A nanobody against an HPF/RaiA family ribosome-associated protein from Neiella

How can a binder grip a strand, a loop and a helix at once? This site on the Neiella HPF/RaiA family protein mixes backbone groups that need hydrogen bonds, hydrophobic side chains that need cover, and charges of both signs. All structures and binding outcomes here are computed, not measured.

Target sequence: MLIVLQSAGAPLTPSLEDYIRRRINFSLARFSNEVRKIKVRVSDTAGAGGSYVKRCLIKVSLKNNADVTIEDVQDKAVLAVDRAAHRAKKTLLRRLTQRRRKNRFQGSRFSHSAA

Starting nanobody: DVQLVESGGGLVQAGGSLRVSCAASGRTSGLNLMGWFRQAPGKEREFVAAIRWGYGITYYADSVKGRFTISRDSAKNTVYLQMNSLKPEDTAVYYCAASDEIVLRIKDFPQLEYYWGQGTQVTVSS

Computed backbone of the complex, before any changes:
Amino acid sequence: MLIVLQSAGAPLTPSLEDYIRRRINFSLARFSNEVRKIKVRVSDTAGAGGSYVKRCLIKVSLKNNADVTIEDVQDKAVLAVDRAAHRAKKTLLRRLTQRRRKNRFQGSRFSHSAA
Amino acid sequence: DVQLVESGGGLVQAGGSLRVSCAASGRTSGLNLMGWFRQAPGKEREFVAAIRWGYGITYYADSVKGRFTISRDSAKNTVYLQMNSLKPEDTAVYYCAASDEIVLRIKDFPQLEYYWGQGTQVTVSS
Repeated sequence: MLIVLQSAGAPLTPSLEDYIRRRINFSLARFSNEVRKIKVRVSDTAGAGGSYVKRCLIKVSLKNNADVTIEDVQDKAVLAVDRAAHRAKKTLLRRLTQRRRKNRFQGSRFSHSAA
Repeated sequence: DVQLVESGGGLVQAGGSLRVSCAASGRTSGLNLMGWFRQAPGKEREFVAAIRWGYGITYYADSVKGRFTISRDSAKNTVYLQMNSLKPEDTAVYYCAASDEIVLRIKDFPQLEYYWGQGTQVTVSS
């Protein structure tokens, strides 16, 4: 499964890149036969009141379906990645396989990664 | 909107050394990766080496590991490929490549979107 990373603003640290790779594989590798490419873009944005926020954009390009795009904004990059990956998984499950929505164990593992 | 200018190719005897360079110009602020691919006659273009712009992490194909060294001059947006212990099987056109994308697995490097140089011939004679 092809995972492509980009940054806007500061370069991604090697530890964050490895985290993104592991988190995306954990959440989305089950869909690899339907996926052409996953692009993950992390960007820095100044928040209200001068606070610093992180945006994670995940674009999943599918072989025979419309792309899935998720954005999540958090005060920390790891949390933005976790939330975006979880939401991407839920959207892919709904679009590609409805029966997999009964498997709650996979959902709880994503919550563990966000902690 | 990125231009790549290569130099340093040529003819060298087996066991010899050669250094090729690639200077990037234009809209380079978004580049995350620069590197080299090569294509021998009748073969597919293959990954050789790459360097990450932010932290200088390097990647090498198994066929060149220990013999080739990629380096950079970030002030000039230039990468260098030092090729030592050259073998006839290293004969190829070497293409400079640059991307604003990153992958973490060497097998995925061909799948990135690249700006390409025009290529420089490296010929290793016996």

Numbering runs sequentially along each chain, without an antibody scheme. Initially, the binder's CDR3 lies along the target's N-terminal strand, while CDR2 meets the loop and helix from Leu12 to Glu17. Every edit is to the binder and is judged against the baseline, the best design so far.

What do p.Ile102Leu and p.Asp108Gly do in CDR3? Ile102 packs against target Leu5 and shares a backbone hydrogen bond with it, while Asp108 rests on target Leu2. The predicted effect is strongly negative, and the baseline stays. No reliable binding arrangement emerges. Altered branching or glycine's flexibility might unsettle the loop, but this round cannot separate them.

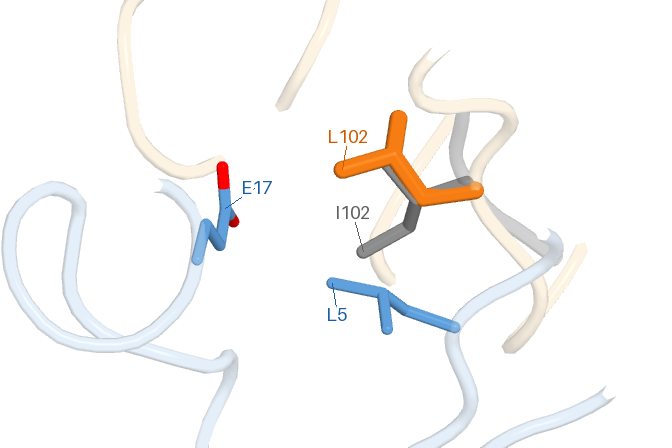
The p.Ile102Leu edit beside target Leu5 and Glu17, with the old side chain gray, the new one orange and target residues blue. Throughout, dashed lines are the polar contacts of just the one model drawn; a bond that most other predictions lack is treated as absent in the text.

How do p.Gly30Asp in CDR1 and p.Gly54Arg in CDR2 fare? Gly30 has no consistent target contact, and Gly54 only grazes target Pro11. The pair scores above the baseline and is carried forward. Asp30 hydrogen-bonds with target Ser7 and the Gly9 backbone and touches Ala8, while Arg54 packs against Pro11. Binder Tyr55 gains a hydrogen bond to the target's Leu12 backbone, though binder Ile57 leaves Pro14. Fuller coverage of the target loop probably helps, with the credit undivided.

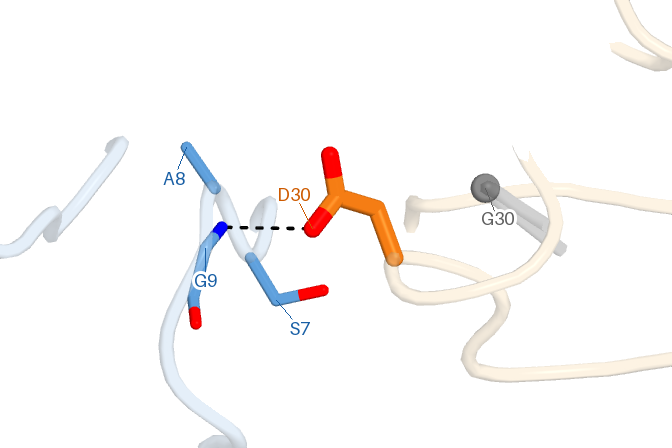
The p.Gly30Asp edit with target Ser7, Ala8 and Gly9.

What follows from p.Leu112Phe, where the CDR3 leucine lies against target Val4? Predicted binding is much weaker, so leucine stays. The complex cannot be modelled with confidence. A rigid aromatic ring may not fit the space beside this strand.

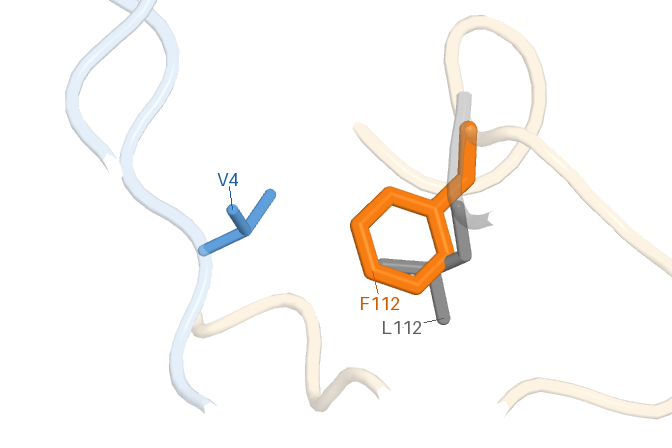
The p.Leu112Phe edit near target Val4.

Does p.Asp100Glu matter? In CDR3, Asp100 packs and hydrogen-bonds with target Gln6, and its backbone bonds to that of Ser7. The edit is predicted to be tolerated, without gain, and is not kept. Glutamate preserves the Gln6 contacts but loses the backbone bond, and binder Asp30 and Asn32 lose their hydrogen bonds to the target. The contacts do not explain why this costs so little.

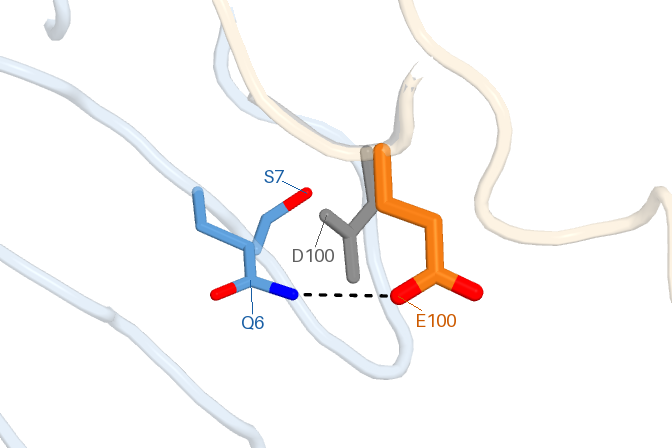
The p.Asp100Glu edit with target Gln6 and Ser7.

What about p.Val103Met, at another CDR3 residue touching target Val4? It scores far below the baseline and is dropped. No dependable pose is found. Valine's compact, beta-branched side chain favors extended backbone and may suit this spot better than long, flexible methionine.

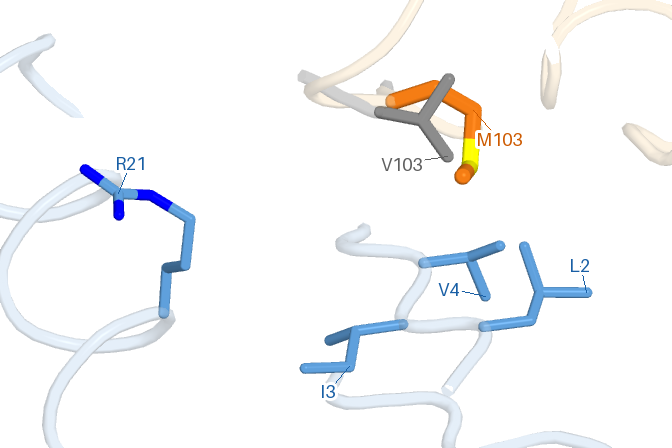
The p.Val103Met edit among target Leu2, Ile3, Val4 and Arg21.

How does p.Asn32Arg change things, given that this CDR1 asparagine hydrogen-bonds to target Ser7? The design is predicted to bind more tightly and becomes the baseline. Arginine bonds to target Ser7 and to the backbone of Ser7 and Gly9, and packs against Pro11. Binder Asp30 loses its target hydrogen bonds, and Asp100 its packing on Gln6. The longer side chain's reach plausibly outweighs these losses.

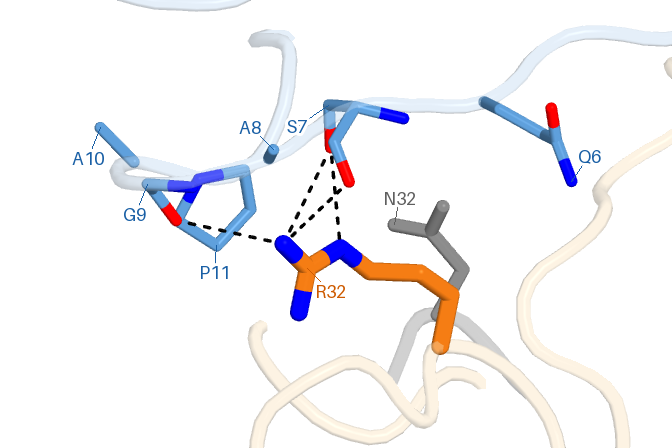
The p.Asn32Arg edit along target Gln6 through Pro11.

What happens when p.Asp100Glu accompanies p.Ile102Val? Asp100 hydrogen-bonds to target Gln6, and Ile102 pairs backbones with target Leu5. Predicted binding is weaker, and neither edit is kept. Both bonds survive and each new residue packs against its partner, but binder Glu101 loses its packing on Gln6. Since glutamate was tolerated earlier, suspicion falls on valine, though this round does not isolate it.

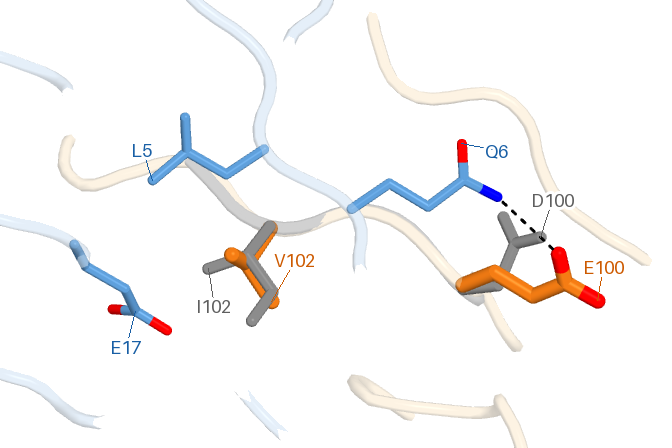
The p.Ile102Val and p.Asp100Glu edits with target Leu5, Gln6 and Glu17.

What comes of p.Arg32Thr with p.Glu101Lys? Arg32 engages target Ser7, Gly9 and Pro11, while CDR3 Glu101 packs against target Val4 and Gln6 and forms a salt bridge with Lys39. The pair is predicted to be damaging and is discarded. Threonine makes no lasting contact. Lysine keeps the packing but brings a positive charge near target Lys39. Lost reach, repulsion or both could be responsible.

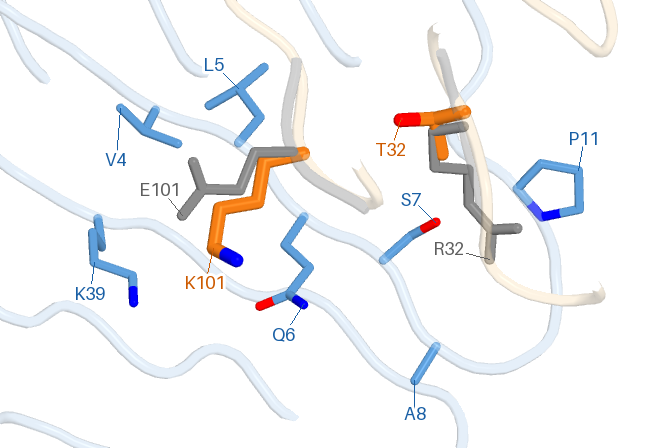
The p.Glu101Lys and p.Arg32Thr edits with target Val4 through Ala8, Pro11 and Lys39.

How do p.Ile102Arg and p.Gln111Glu affect CDR3? Ile102 makes the backbone bond to target Leu5, and Gln111 lies against target Leu2. The design is predicted to bind far more weakly, leaving the baseline unchanged. Its placement on the target is uncertain. Both edits put charge beside a leucine, where shedding water could be costly, so neither can be singled out.

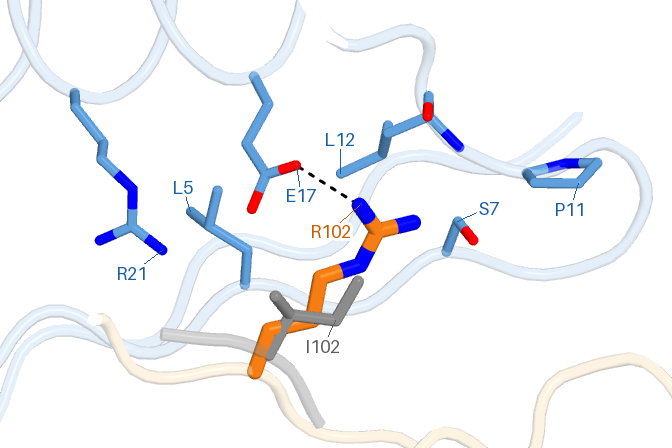
The p.Ile102Arg edit with target Leu5, Ser7, Pro11, Leu12, Glu17 and Arg21.

What is the effect of p.Leu104Val and p.Glu113Asp, both in CDR3? Leu104 packs against Glu17 and Arg21 on the target helix, and Glu113 forms a salt bridge with target Lys37. The predicted effect is negative, and both are set aside. Valine reaches only Arg21, while aspartate switches to target Lys39. Reduced helix coverage is a plausible cause, but the shifted salt bridge may contribute.

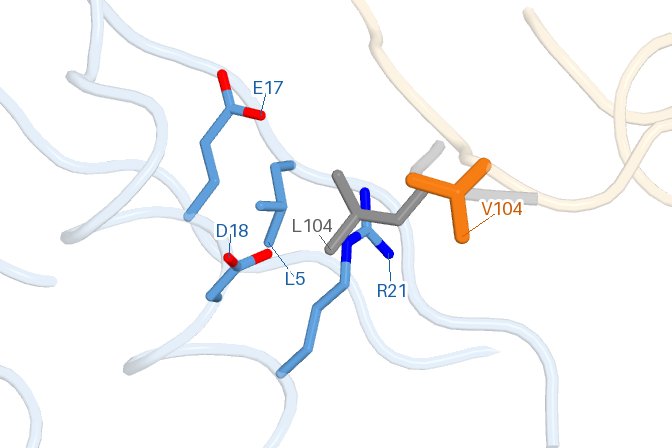
The p.Leu104Val edit with target Leu5, Glu17, Asp18 and Arg21.

Where do p.Tyr55Arg and p.Asp100Ile lead? Tyr55 covers target Leu12, Thr13 and Pro14 and bonds to the Leu12 backbone, while Asp100 bonds to target Gln6. Together they score below the baseline, which stands. Arginine retains Pro14 and gains a salt bridge with target Glu17, but isoleucine merely brushes target Leu5 and Gln6. The new charge pair apparently cannot repay the lost hydrogen bonds and packing.

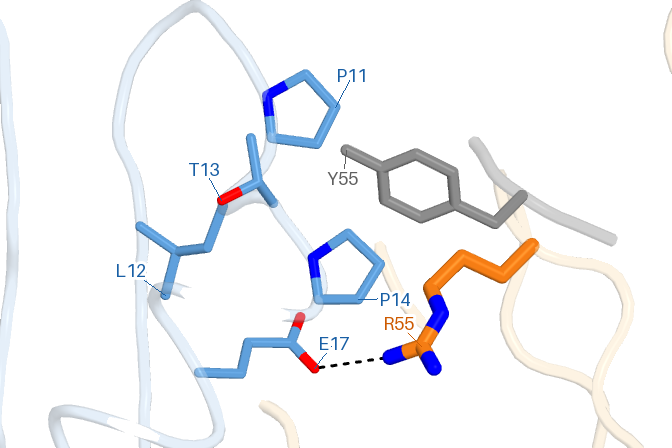
The p.Tyr55Arg edit with target Pro11 through Pro14 and Glu17.

What does p.Ile102Val do alone, at the residue whose backbone pairs with target Leu5? It is predicted to be damaging, so isoleucine remains. Valine keeps the bond and packs against Leu5, so the contacts offer no clear explanation. Together with the leucine and arginine rounds, this suggests that isoleucine's particular size and shape matter.

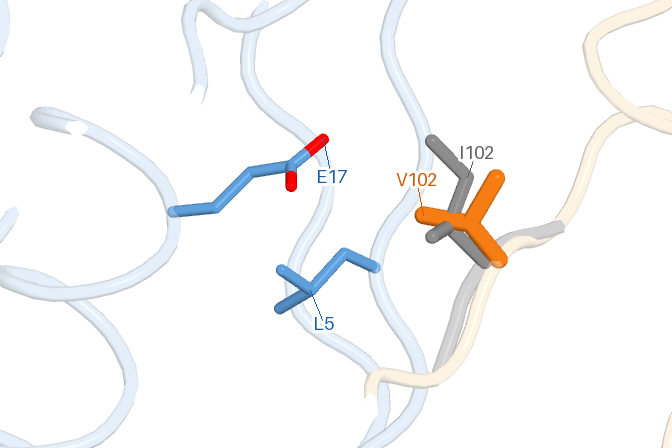
The p.Ile102Val edit beside target Leu5 and Glu17.

How does the binder respond to p.Arg52Asn and p.Arg105Gln? Arg52 in CDR2 forms a salt bridge with target Glu17, whereas Arg105 in CDR3 scarcely meets target Met1. Predicted binding is far weaker, and both arginines stay. No convincing complex results. Losing the salt bridge is the likelier cause, although that edit is never tested alone.

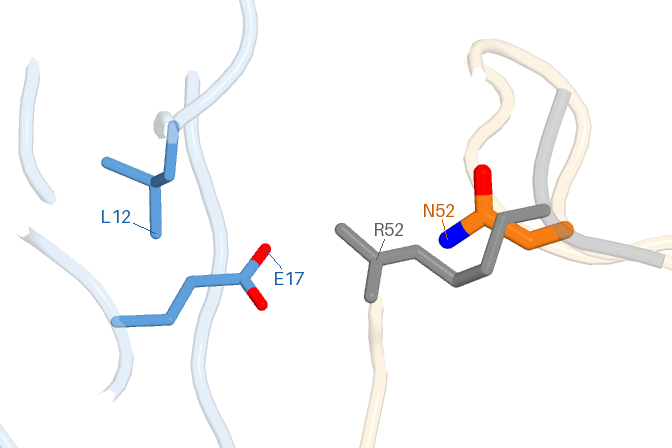
The p.Arg52Asn edit with target Leu12 and Glu17.

What does p.Arg32Met do to a residue that bonds to target Ser7 and Gly9 and touches Pro11? Predicted binding is about the same, and the baseline keeps arginine. Methionine gives up those contacts and packs against target Gln6. Arginine's charge and hydrogen bonds thus seem dispensable. Length may matter more, as the designs with shorter asparagine or threonine fare less well.

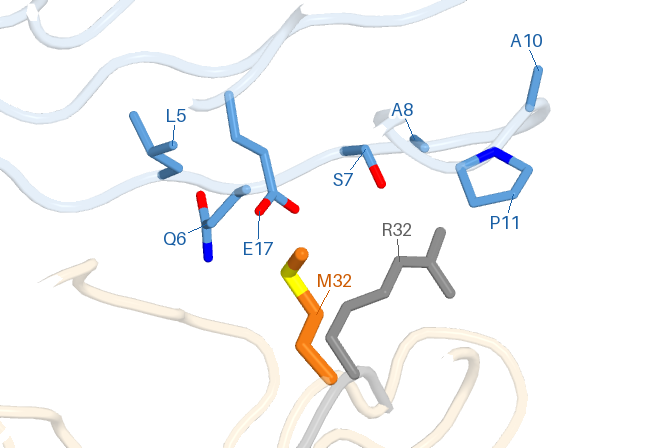
The p.Arg32Met edit with target Leu5 through Ala8, Ala10, Pro11 and Glu17.

What results from p.Leu104Tyr and p.Phe109Leu in CDR3? Leu104 touches target Glu17 and Arg21, and Phe109 has no persistent target contact. The pair is predicted to be advantageous and becomes the baseline. Tyrosine packs against target Ile3, Leu5, Glu17 and Arg21 and hydrogen-bonds to the Glu17 backbone, while binder Asp100 regains its packing on Gln6. Leu109 makes no consistent contact. Tyrosine's bridging of strand and helix is the likely benefit, though an indirect contribution from Leu109 is possible.

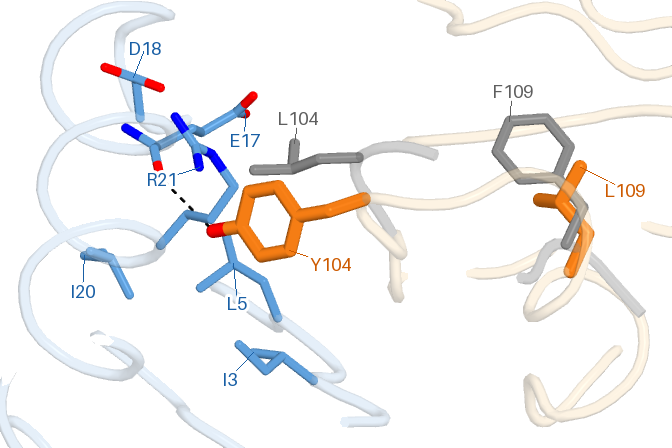
The p.Leu104Tyr edit with target Ile3, Leu5, Glu17, Asp18, Ile20 and Arg21.

The best design overall carries p.Gly30Asp, p.Asn32Arg, p.Gly54Arg, p.Leu104Tyr and p.Phe109Leu. It scores far above the starting nanobody, and its interface is predicted with confidence.

Final nanobody: DVQLVESGGGLVQAGGSLRVSCAASGRTSDLRLMGWFRQAPGKEREFVAAIRWRYGITYYADSVKGRFTISRDSAKNTVYLQMNSLKPEDTAVYYCAASDEIVYRIKDLPQLEYYWGQGTQVTVSS

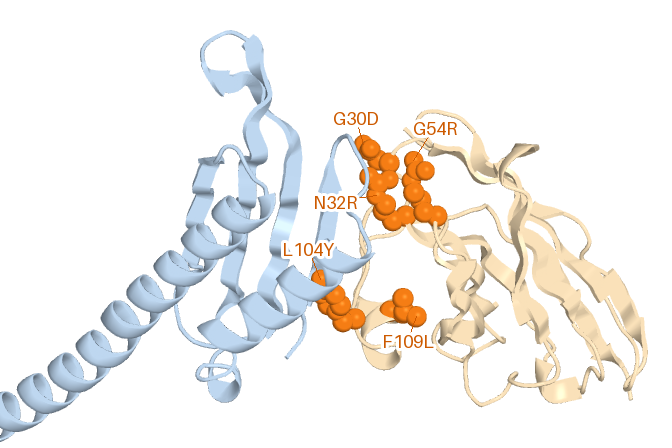
The final complex, with the target pale blue, the binder pale orange and side chains that differ from the start as orange spheres.

What, then, does this target want? Along its strand, the predictions favor binder Ile102 against Leu5, aliphatic Val103 and Leu112 near Val4, an acid at binder position 100 for Gln6, and Glu101 facing Lys39. Binder Asp108 and Gln111 cover target Leu2. At the target loop, they favor a long side chain at binder position 32, with Arg54 on Pro11 and Tyr55 on Leu12 and Pro14. At the helix, they favor binder Arg52 opposite Glu17 and Tyr104 reaching across to the strand. Several of these preferences rest on paired edits. The predictions argue against replacing binder Ile102, enlarging Val103 or Leu112, shrinking position 104, placing positive charge beside target Lys39, or removing the partner of target Glu17.